User: How does a binder grip a surface that is rich in acidic side chains and made largely of loops, with hydrophobic residues scattered across those loops and the adjoining strands? That is the problem at this site on a bacterial LTD domain-containing protein, and I have a 90-residue minibinder to start from.

Target: MAMSKKNIFHYLFIPSFLFVISCEDKEPESGDLSINESEPVTLFINEFLASNDTCCSDEEGEFDDWVELYNSSSNPIDVGGMYVADNLDDDLYLIPNTNSSQTTVPANGYLILWFDKDEDQGAHHIGEKLSADGEGIYLLSDSTTFIDSLSFGIQETDVSMGRSPDGSDNWVKFTSPTPGAKNN

Starting binder: MLRIRIGEEEMPFRMRPSREEAERIRELLERELEERGREELPVMAYSKESDARAVGRVMRKRIEGVEPRVERVDGVYVIYLRLRSEGEER

A model of the two together, with the target as the first chain:
């Protein structure tokens, strides 16, 4: 007659041992992923001009496409050895690391990269051009890691687009572009 | 170094993977989908939609027979991969 009463009492006090533990087998979930790019924290693509007739000239007096980088940190950042691209499906352009004075974004400062295919003029002259019809701009710390990126549509001659204020997610048009200066 | 996660495994991801790297990713994806009875797996996440979509296009171009899908989940953009059927080889 003493069948199972000890077993029943035992089970009633181990209510969720197996249920809680064994139900923890995990299927891969999106929440298990780490974010693969860094959000731009201190180095930003801050302003760009994809069609330049009269806005502003480089040190040679030429009017070309440009991208402004902004460094919000208290330390200079040398972008030599990083990559830029207008399309990830095309070749990534390696920014030369041969002259850090030309590729260093000062602390709390700006650097203009000229997308003019005039590489002989310095390490900050990029062997690519921007398309005023729309495309992307990608800055990568190596061939696999985004620093910052954007996509844009059709651009007007001598009208830049930039973050306002510097480093923010708010993009506006500038009919008076501010290369190398604060965007407000 | 960017990393791609396929099931419980993580490995480096390059925007220009070698043939061997691309084949390994494809083979691992195929194995993990079958073992789990899943049609797709989340493999990478980005904070910007344009980044996730751009990387998805790289995956489609560089890894034979995979099809990416991007979905916003909890404020991030997740790339899911599935195997492409023969009728979808575009």
């Amino acid at each position: 007659m003493a069948m199972s009463k000890k077993n029943i009492f035992h089970y009633l006090f181990i209510p969720s041992f197996l249920f809680v533990i064994s139900c923890e087998d995990k299927e891969p979930e999106s929440g298990d992923l780490s974010i693969n790019e860094s959000e731009p924290v201190t180095l930003f693509i801050n302003e760009f001009l994809a069609s330049n007739d009269t806005c502003c000239s480089d040190e040679e007096g030429e009017f070309d496409d440009w991208v402004e980088l902004y460094n919000s940190s208290s330390n200079p950042i040398d972008v030599g050895g990083m990559y830029v691209a207008d399309n990830l499906d095309d070749d990534l352009y390696l920014i030369p690391n041969t002259n850090s004075s030309q590729t260093t974004v000062p602390a709390n400062g700006y650097l203009i990269l000229w997308f003019d295919k005039d590489e002989d003029q310095g390490a900050h002259h990029i062997g690519e051009k921007l398309s005023a019809d729309g495309e992307g701009i990608y800055l990568l710390s190596d061939s696999t890691t985004f620093i910052d990126s954007l996509s844009f549509g059709i651009q007007e001659t001598d009208v830049s687009m930039g973050r306002s204020p510097d480093g923010s997610d708010n993009w506006v048009k500038f009919t008076s572009p501010t290369p190398g200066a604060k965007n407000n | 170094m960017l990393r791609i996660r396929i099931g419980e495994e993580e490995m480096p991801f390059r925007m220009r993977p070698s043939r061997e790297e691309a084949e390994r990713i494809r083979e691992l994806l195929e194995r993990e989908l079958e073992e789990r009875g899943r049609e797709e797996l989340p493999v990478m996440a980005y904070s910007k939609e344009s980044d996730a979509r751009a990387v998805g296009r790289v995956m489609r171009k560089r890894i034979e027979g995979v099809e990416p899908r991007v979905e916003r989940v909890d404020g991030v953009y997740v790339i899911y991969l599935r195997l492409r059927s023969e009728g979808e080889e575009r």

Expert: Each mutation has to be weighed for charge, shape and hydrogen bonding. All the structures and outcomes here come from computation, not measurement. Each variant is made from, and compared with, the current lead, meaning the best design so far.

User: I'm planning to introduce A54->E. What happens to binding?

Expert: Predicted binding decreases. A54, in the binder's second helix, rests against target L88 and Y138, and with glutamate there the binder has no reliably modelled position. A snug, largely nonpolar spot probably cannot take a longer, charged side chain. The starting design remains the current lead.

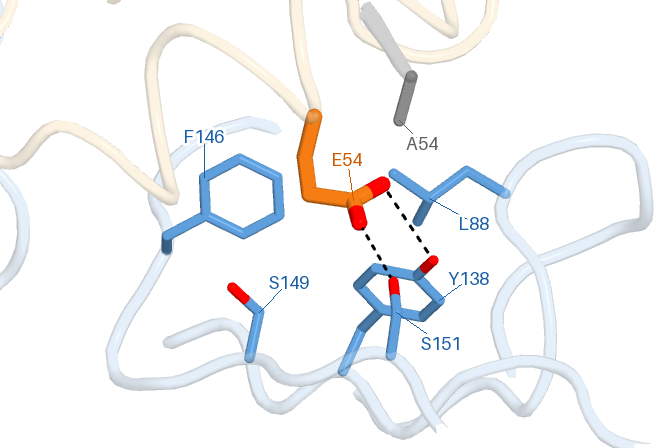
A54->E beside target L88, Y138 and F146, with the old side chain gray, the new one orange and target residues blue. The close-ups each come from a single predicted structure, whose polar contacts are dashed; the description keeps to bonds found in a majority of the models.

User: Is the V76->W variant a stronger binder than the current lead?

Expert: No, it is predicted to be weaker. V76, on the binder's fifth strand, lies against target I35. The tryptophan variant yields no trustworthy complex, so its contacts are unknown, but the large ring may be too bulky here. Valine stays.

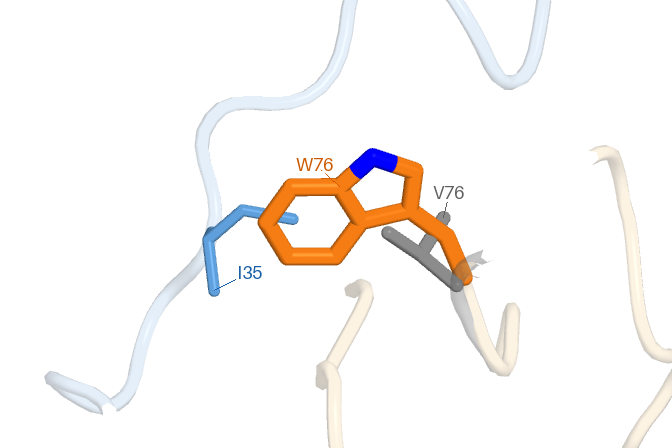
V76->W near target I35, with the variant laid onto the earlier design's pose.

User: Does R38->E reduce how well the binder holds onto the target?

Expert: Yes, the modelled hold is reduced. R38, in a binder loop, forms a salt bridge with target E27 and a hydrogen bond to the backbone of target P28. With glutamate, the docking becomes uncertain. Reversing the charge likely turns attraction into repulsion, and it removes a hydrogen bond donor, so arginine is retained.

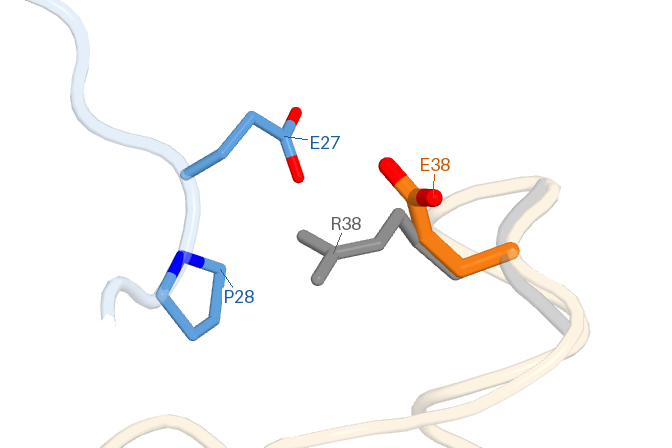
R38->E near target E27 and P28, with the variant superimposed on the earlier design's pose.

User: Might the R36->V variant be expected to bind the target more poorly?

Expert: No, binding is expected to be similar. R36, in the binder's first helix, leans on target P28, whereas valine only grazes target E27 and P28. Elsewhere, binder K48 no longer sits near the like charge of target R163. The arginine's contact seems to contribute little, and the current lead is unchanged.

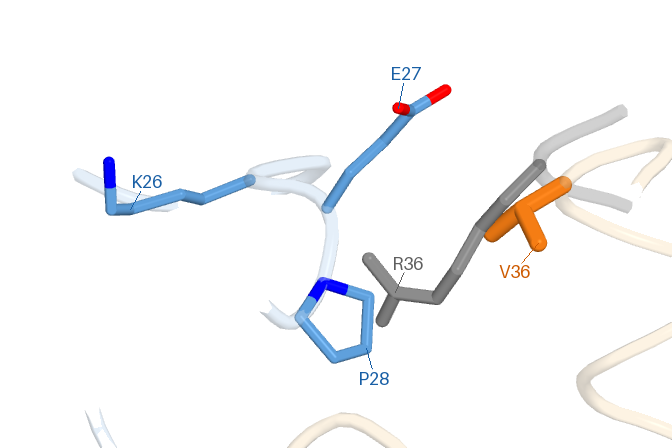
R36->V beside target K26, E27 and P28.

User: Explain what Y46->L does to binding.

Expert: It greatly enhances predicted binding. Y46, on the binder's third strand, contacts target N36, E37 and F146, while leucine only brushes N36 and F146. The gains appear elsewhere: binder L2 adds a backbone-to-backbone hydrogen bond with target T144 and packs against target F146, and binder M15 reaches target L88.

One reading is that the bulky tyrosine props the interface apart, and a smaller side chain lets other residues settle in. This variant becomes the current lead.

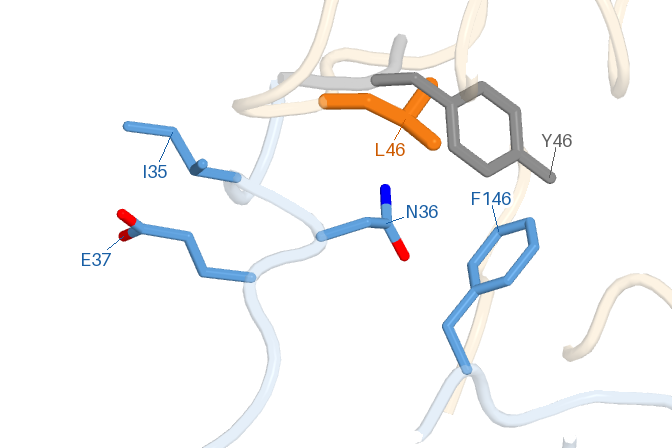
Y46->L with target I35, N36, E37 and F146.

User: So if I introduce L2->N, does binding go down?

Expert: Yes, it drops sharply in the prediction. L2, in the binder's N-terminal loop, nestles against target N36, T144 and F146, and its backbone pairs with that of T144. The asparagine variant has no dependable bound arrangement. Asparagine is close to leucine in size but polar, so it probably makes a poor partner for the phenylalanine ring. Leucine is kept.

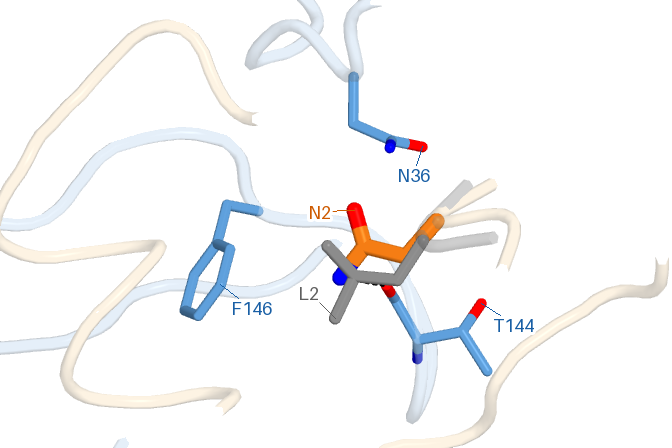
L2->N with target N36, T144 and F146.

User: What happens to binding if I introduce R57->E?

Expert: Computed binding decreases greatly. R57, in the binder's second helix, lies against target D89, while glutamate keeps no consistent contact with the target. Binder R16 picks up a contact with target D91, which evidently does not compensate. The likely problem is a negative charge facing the target's acidic run of D89, D90 and D91. The mutation is dropped.

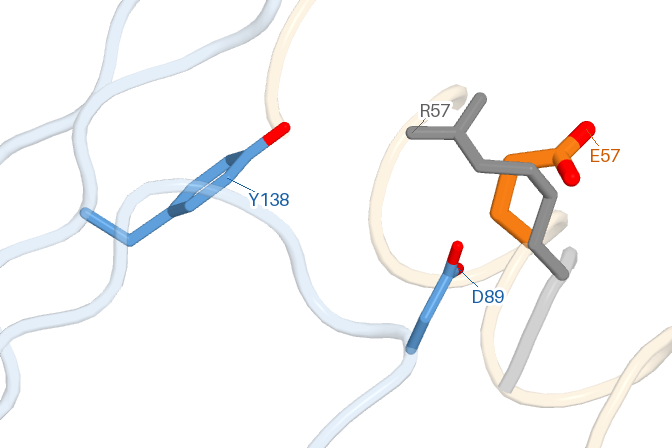
R57->E near target D89 and Y138.

User: Is the D51->E variant a stronger binder than the current lead?

Expert: Yes, it is predicted to be stronger. D51, also in the binder's second helix, touches target F146 and hydrogen bonds to target S149. Glutamate keeps both interactions, packs against S149 as well, and adds a hydrogen bond to target S38. The charge is the same, so the benefit plausibly comes from the reach of one extra methylene. D51->E joins Y46->L in the current lead.

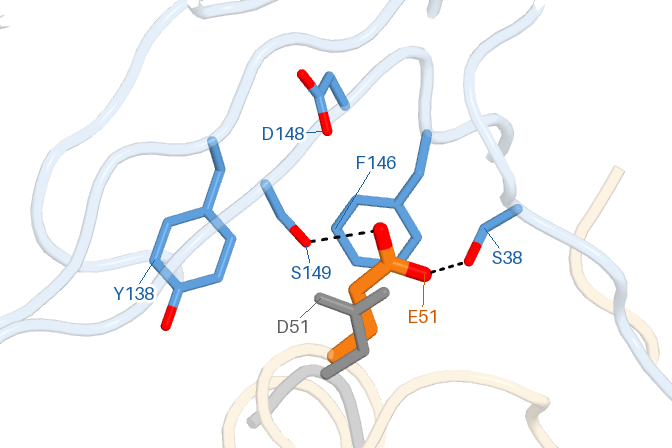
D51->E among target S38, F146 and S149.

User: Does R36->K loosen the binder's hold on the target?

Expert: No, the predicted hold is unaffected. In the current lead, binder R36 hydrogen bonds to the backbone of target K26 and rests on target P28. Lysine keeps the positive charge but loses that bond and only skims P28, which suggests these contacts are dispensable. The current lead stands.

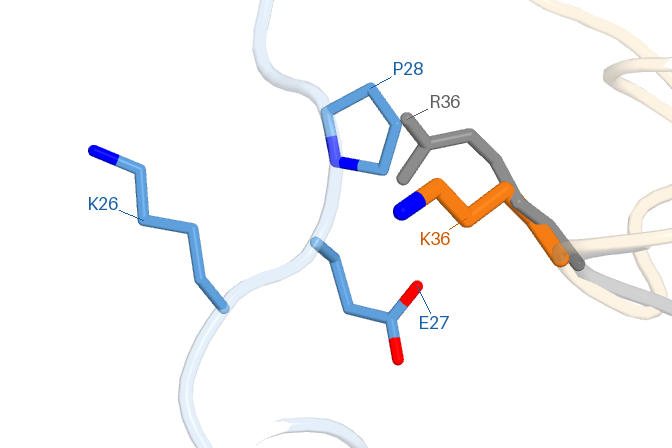
R36->K beside target K26, E27 and P28.

User: Might the A45->L variant be expected to bind more poorly?

Expert: No, the prediction is for similar binding. A45, on the binder's third strand, touches target L33 and uses its backbone to hydrogen bond with target N36. Leucine preserves all this and extends to target S34 and I35, but binder S47 loses a backbone hydrogen bond with N36. Gain and loss may cancel, or the backbone may simply matter more here than the side chain. Alanine stays.

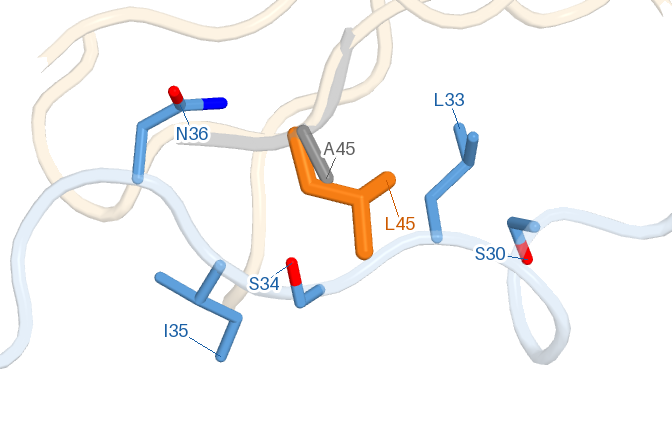
A45->L along target L33, S34, I35 and N36.

User: Explain what S50->H does to binding.

Expert: It enhances modelled binding by a large margin. S50, in the binder's second helix, hardly reaches target Y138, S149, L150 and S151. Histidine hydrogen bonds to S149 and lies along the target strand from S149 to S151. Binder K48 also ceases to sit close to target R163, which may ease a repulsion.

The imidazole ring probably fills space that serine leaves empty, while offering polar atoms suited to a serine-bearing surface. S50->H is carried forward with Y46->L and D51->E.

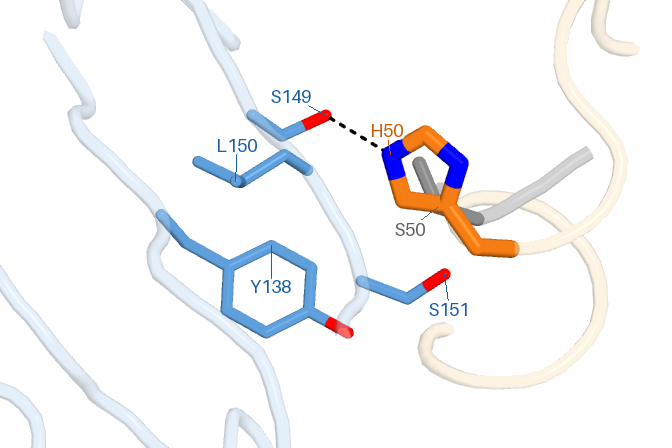
S50->H with target Y138, S149, L150 and S151.

User: So if I introduce R36->H, does binding go down?

Expert: No, predicted binding holds steady. Binder R36 gives up its hydrogen bond to the backbone of target K26, and histidine instead rests against target D25, E27 and P28. With valine, lysine and histidine all faring about as well as arginine, this position looks peripheral. The mutation is not adopted.

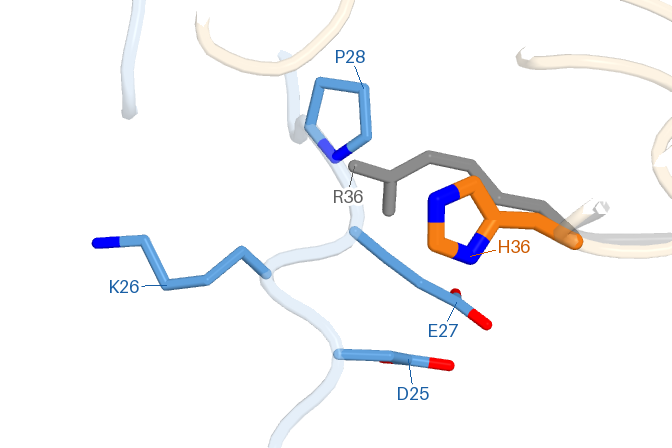
R36->H beside target D25, K26, E27 and P28.

User: I'm planning to introduce V76->E. What happens to binding?

Expert: Computed binding stays put. Glutamate touches target I35 as valine does, although it comes near the like charge of target E37. Its slim, flexible chain may supply the packing while leaving the carboxylate in water. Set beside the tryptophan result, this suggests that bulk matters more than polarity at binder position 76. The current lead keeps valine.

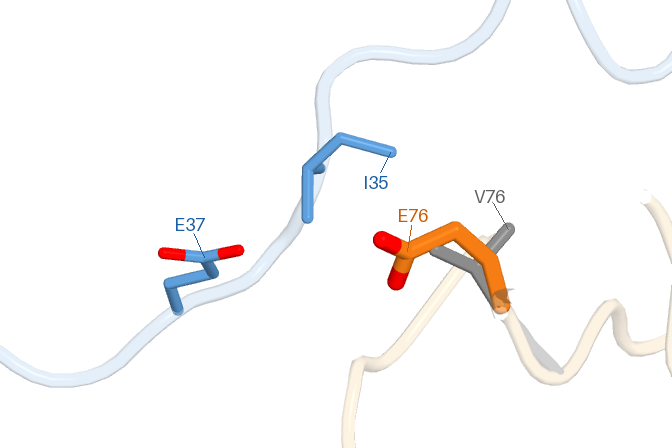
V76->E near target I35 and E37.

User: Is the M15->I variant a stronger binder than the current lead?

Expert: No, the two are predicted to be about equivalent. M15, in a binder loop, contacts target L88, L140, S143 and F146, and makes a backbone-to-backbone hydrogen bond with S143. Isoleucine retains that bond and the L88 contact, trading the remaining packing for target L92. A differently shaped hydrophobic residue appears to suffice, but with no advantage, methionine remains.

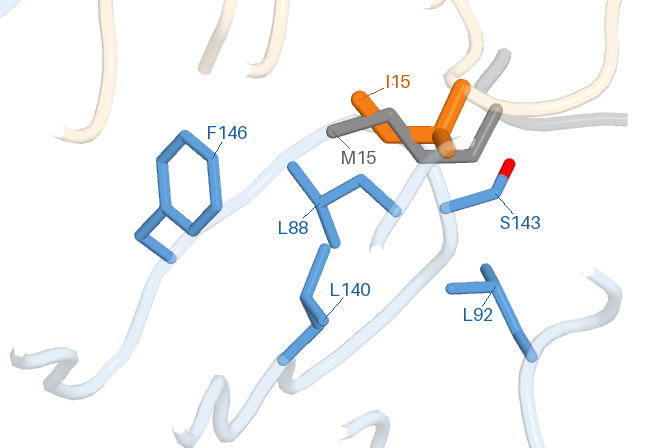
M15->I among target L88, L92, L140, S143 and F146.

User: Does L2->F reduce how well the binder holds on?

Expert: Yes, the predicted hold is reduced. Phenylalanine keeps leucine's backbone bond with target T144 and its contacts with target N36 and F146, but swaps packing against T144 for target S38. Binder M15 loses touch with target L140, and binder V55 with target F146.

New hydrogen bonds form from binder R5, S47 and K48 to target D32, E37 and S38, respectively, yet do not make up the difference. The larger ring probably shifts the binder enough to disturb its hydrophobic packing. Leucine stays.

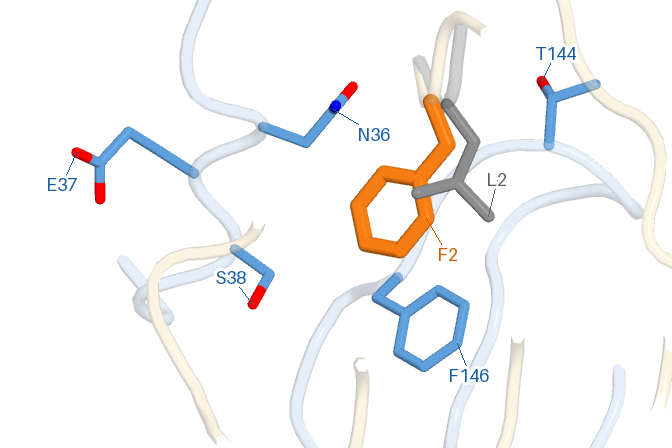
L2->F with target N36, S38, T144 and F146.

User: Which design comes out best overall?

Expert: The one carrying Y46->L, S50->H and D51->E. It is predicted to bind far better than the starting design, and its interface is modelled with confidence.

Final binder: MLRIRIGEEEMPFRMRPSREEAERIRELLERELEERGREELPVMALSKEHEARAVGRVMRKRIEGVEPRVERVDGVYVIYLRLRSEGEER

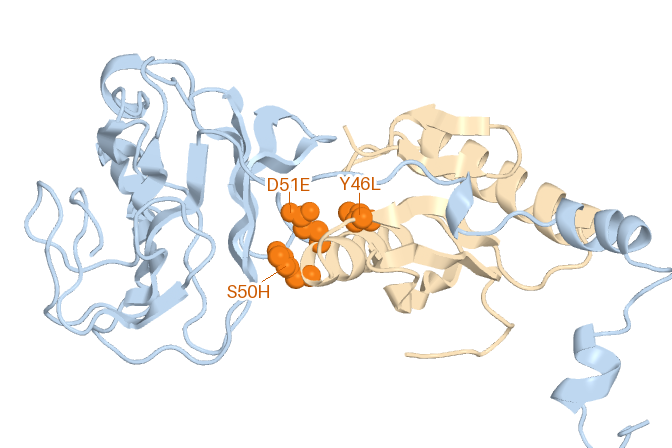
The whole final complex, with the target pale blue, the binder pale orange and the side chains that differ from the start as orange spheres.

User: What does this target want from a binder?

Expert: The predictions favor closely fitted nonpolar contact around target F146 and L88, supplied by binder L2, M15, A54, V55 and V58. On the binder, position 2 does better with leucine than with asparagine or phenylalanine, position 15 accepts methionine or isoleucine, and position 54 prefers alanine to glutamate. Leucine beats tyrosine at 46, apparently by letting other residues seat. Backbone hydrogen bonds from binder L2, M15 and A45 to target T144, S143 and N36 frame this packing.

Near target S149, they favor polar side chains long enough to both pack and hydrogen bond, namely binder H50 and E51. Facing the acidic loops, they favor positive charge, with binder R38 at target E27 and binder R57 at target D89. Binder position 36 is permissive, and leucine at 45 brings no net gain.

The changes to avoid, on these predictions, are glutamate at binder positions 38, 54 and 57, a polar amide at 2, and bulky aromatics at 2, 46 and 76. Negative charge is welcome at 51 and tolerated at 76, so even on this acidic target, charge is best judged one position at a time.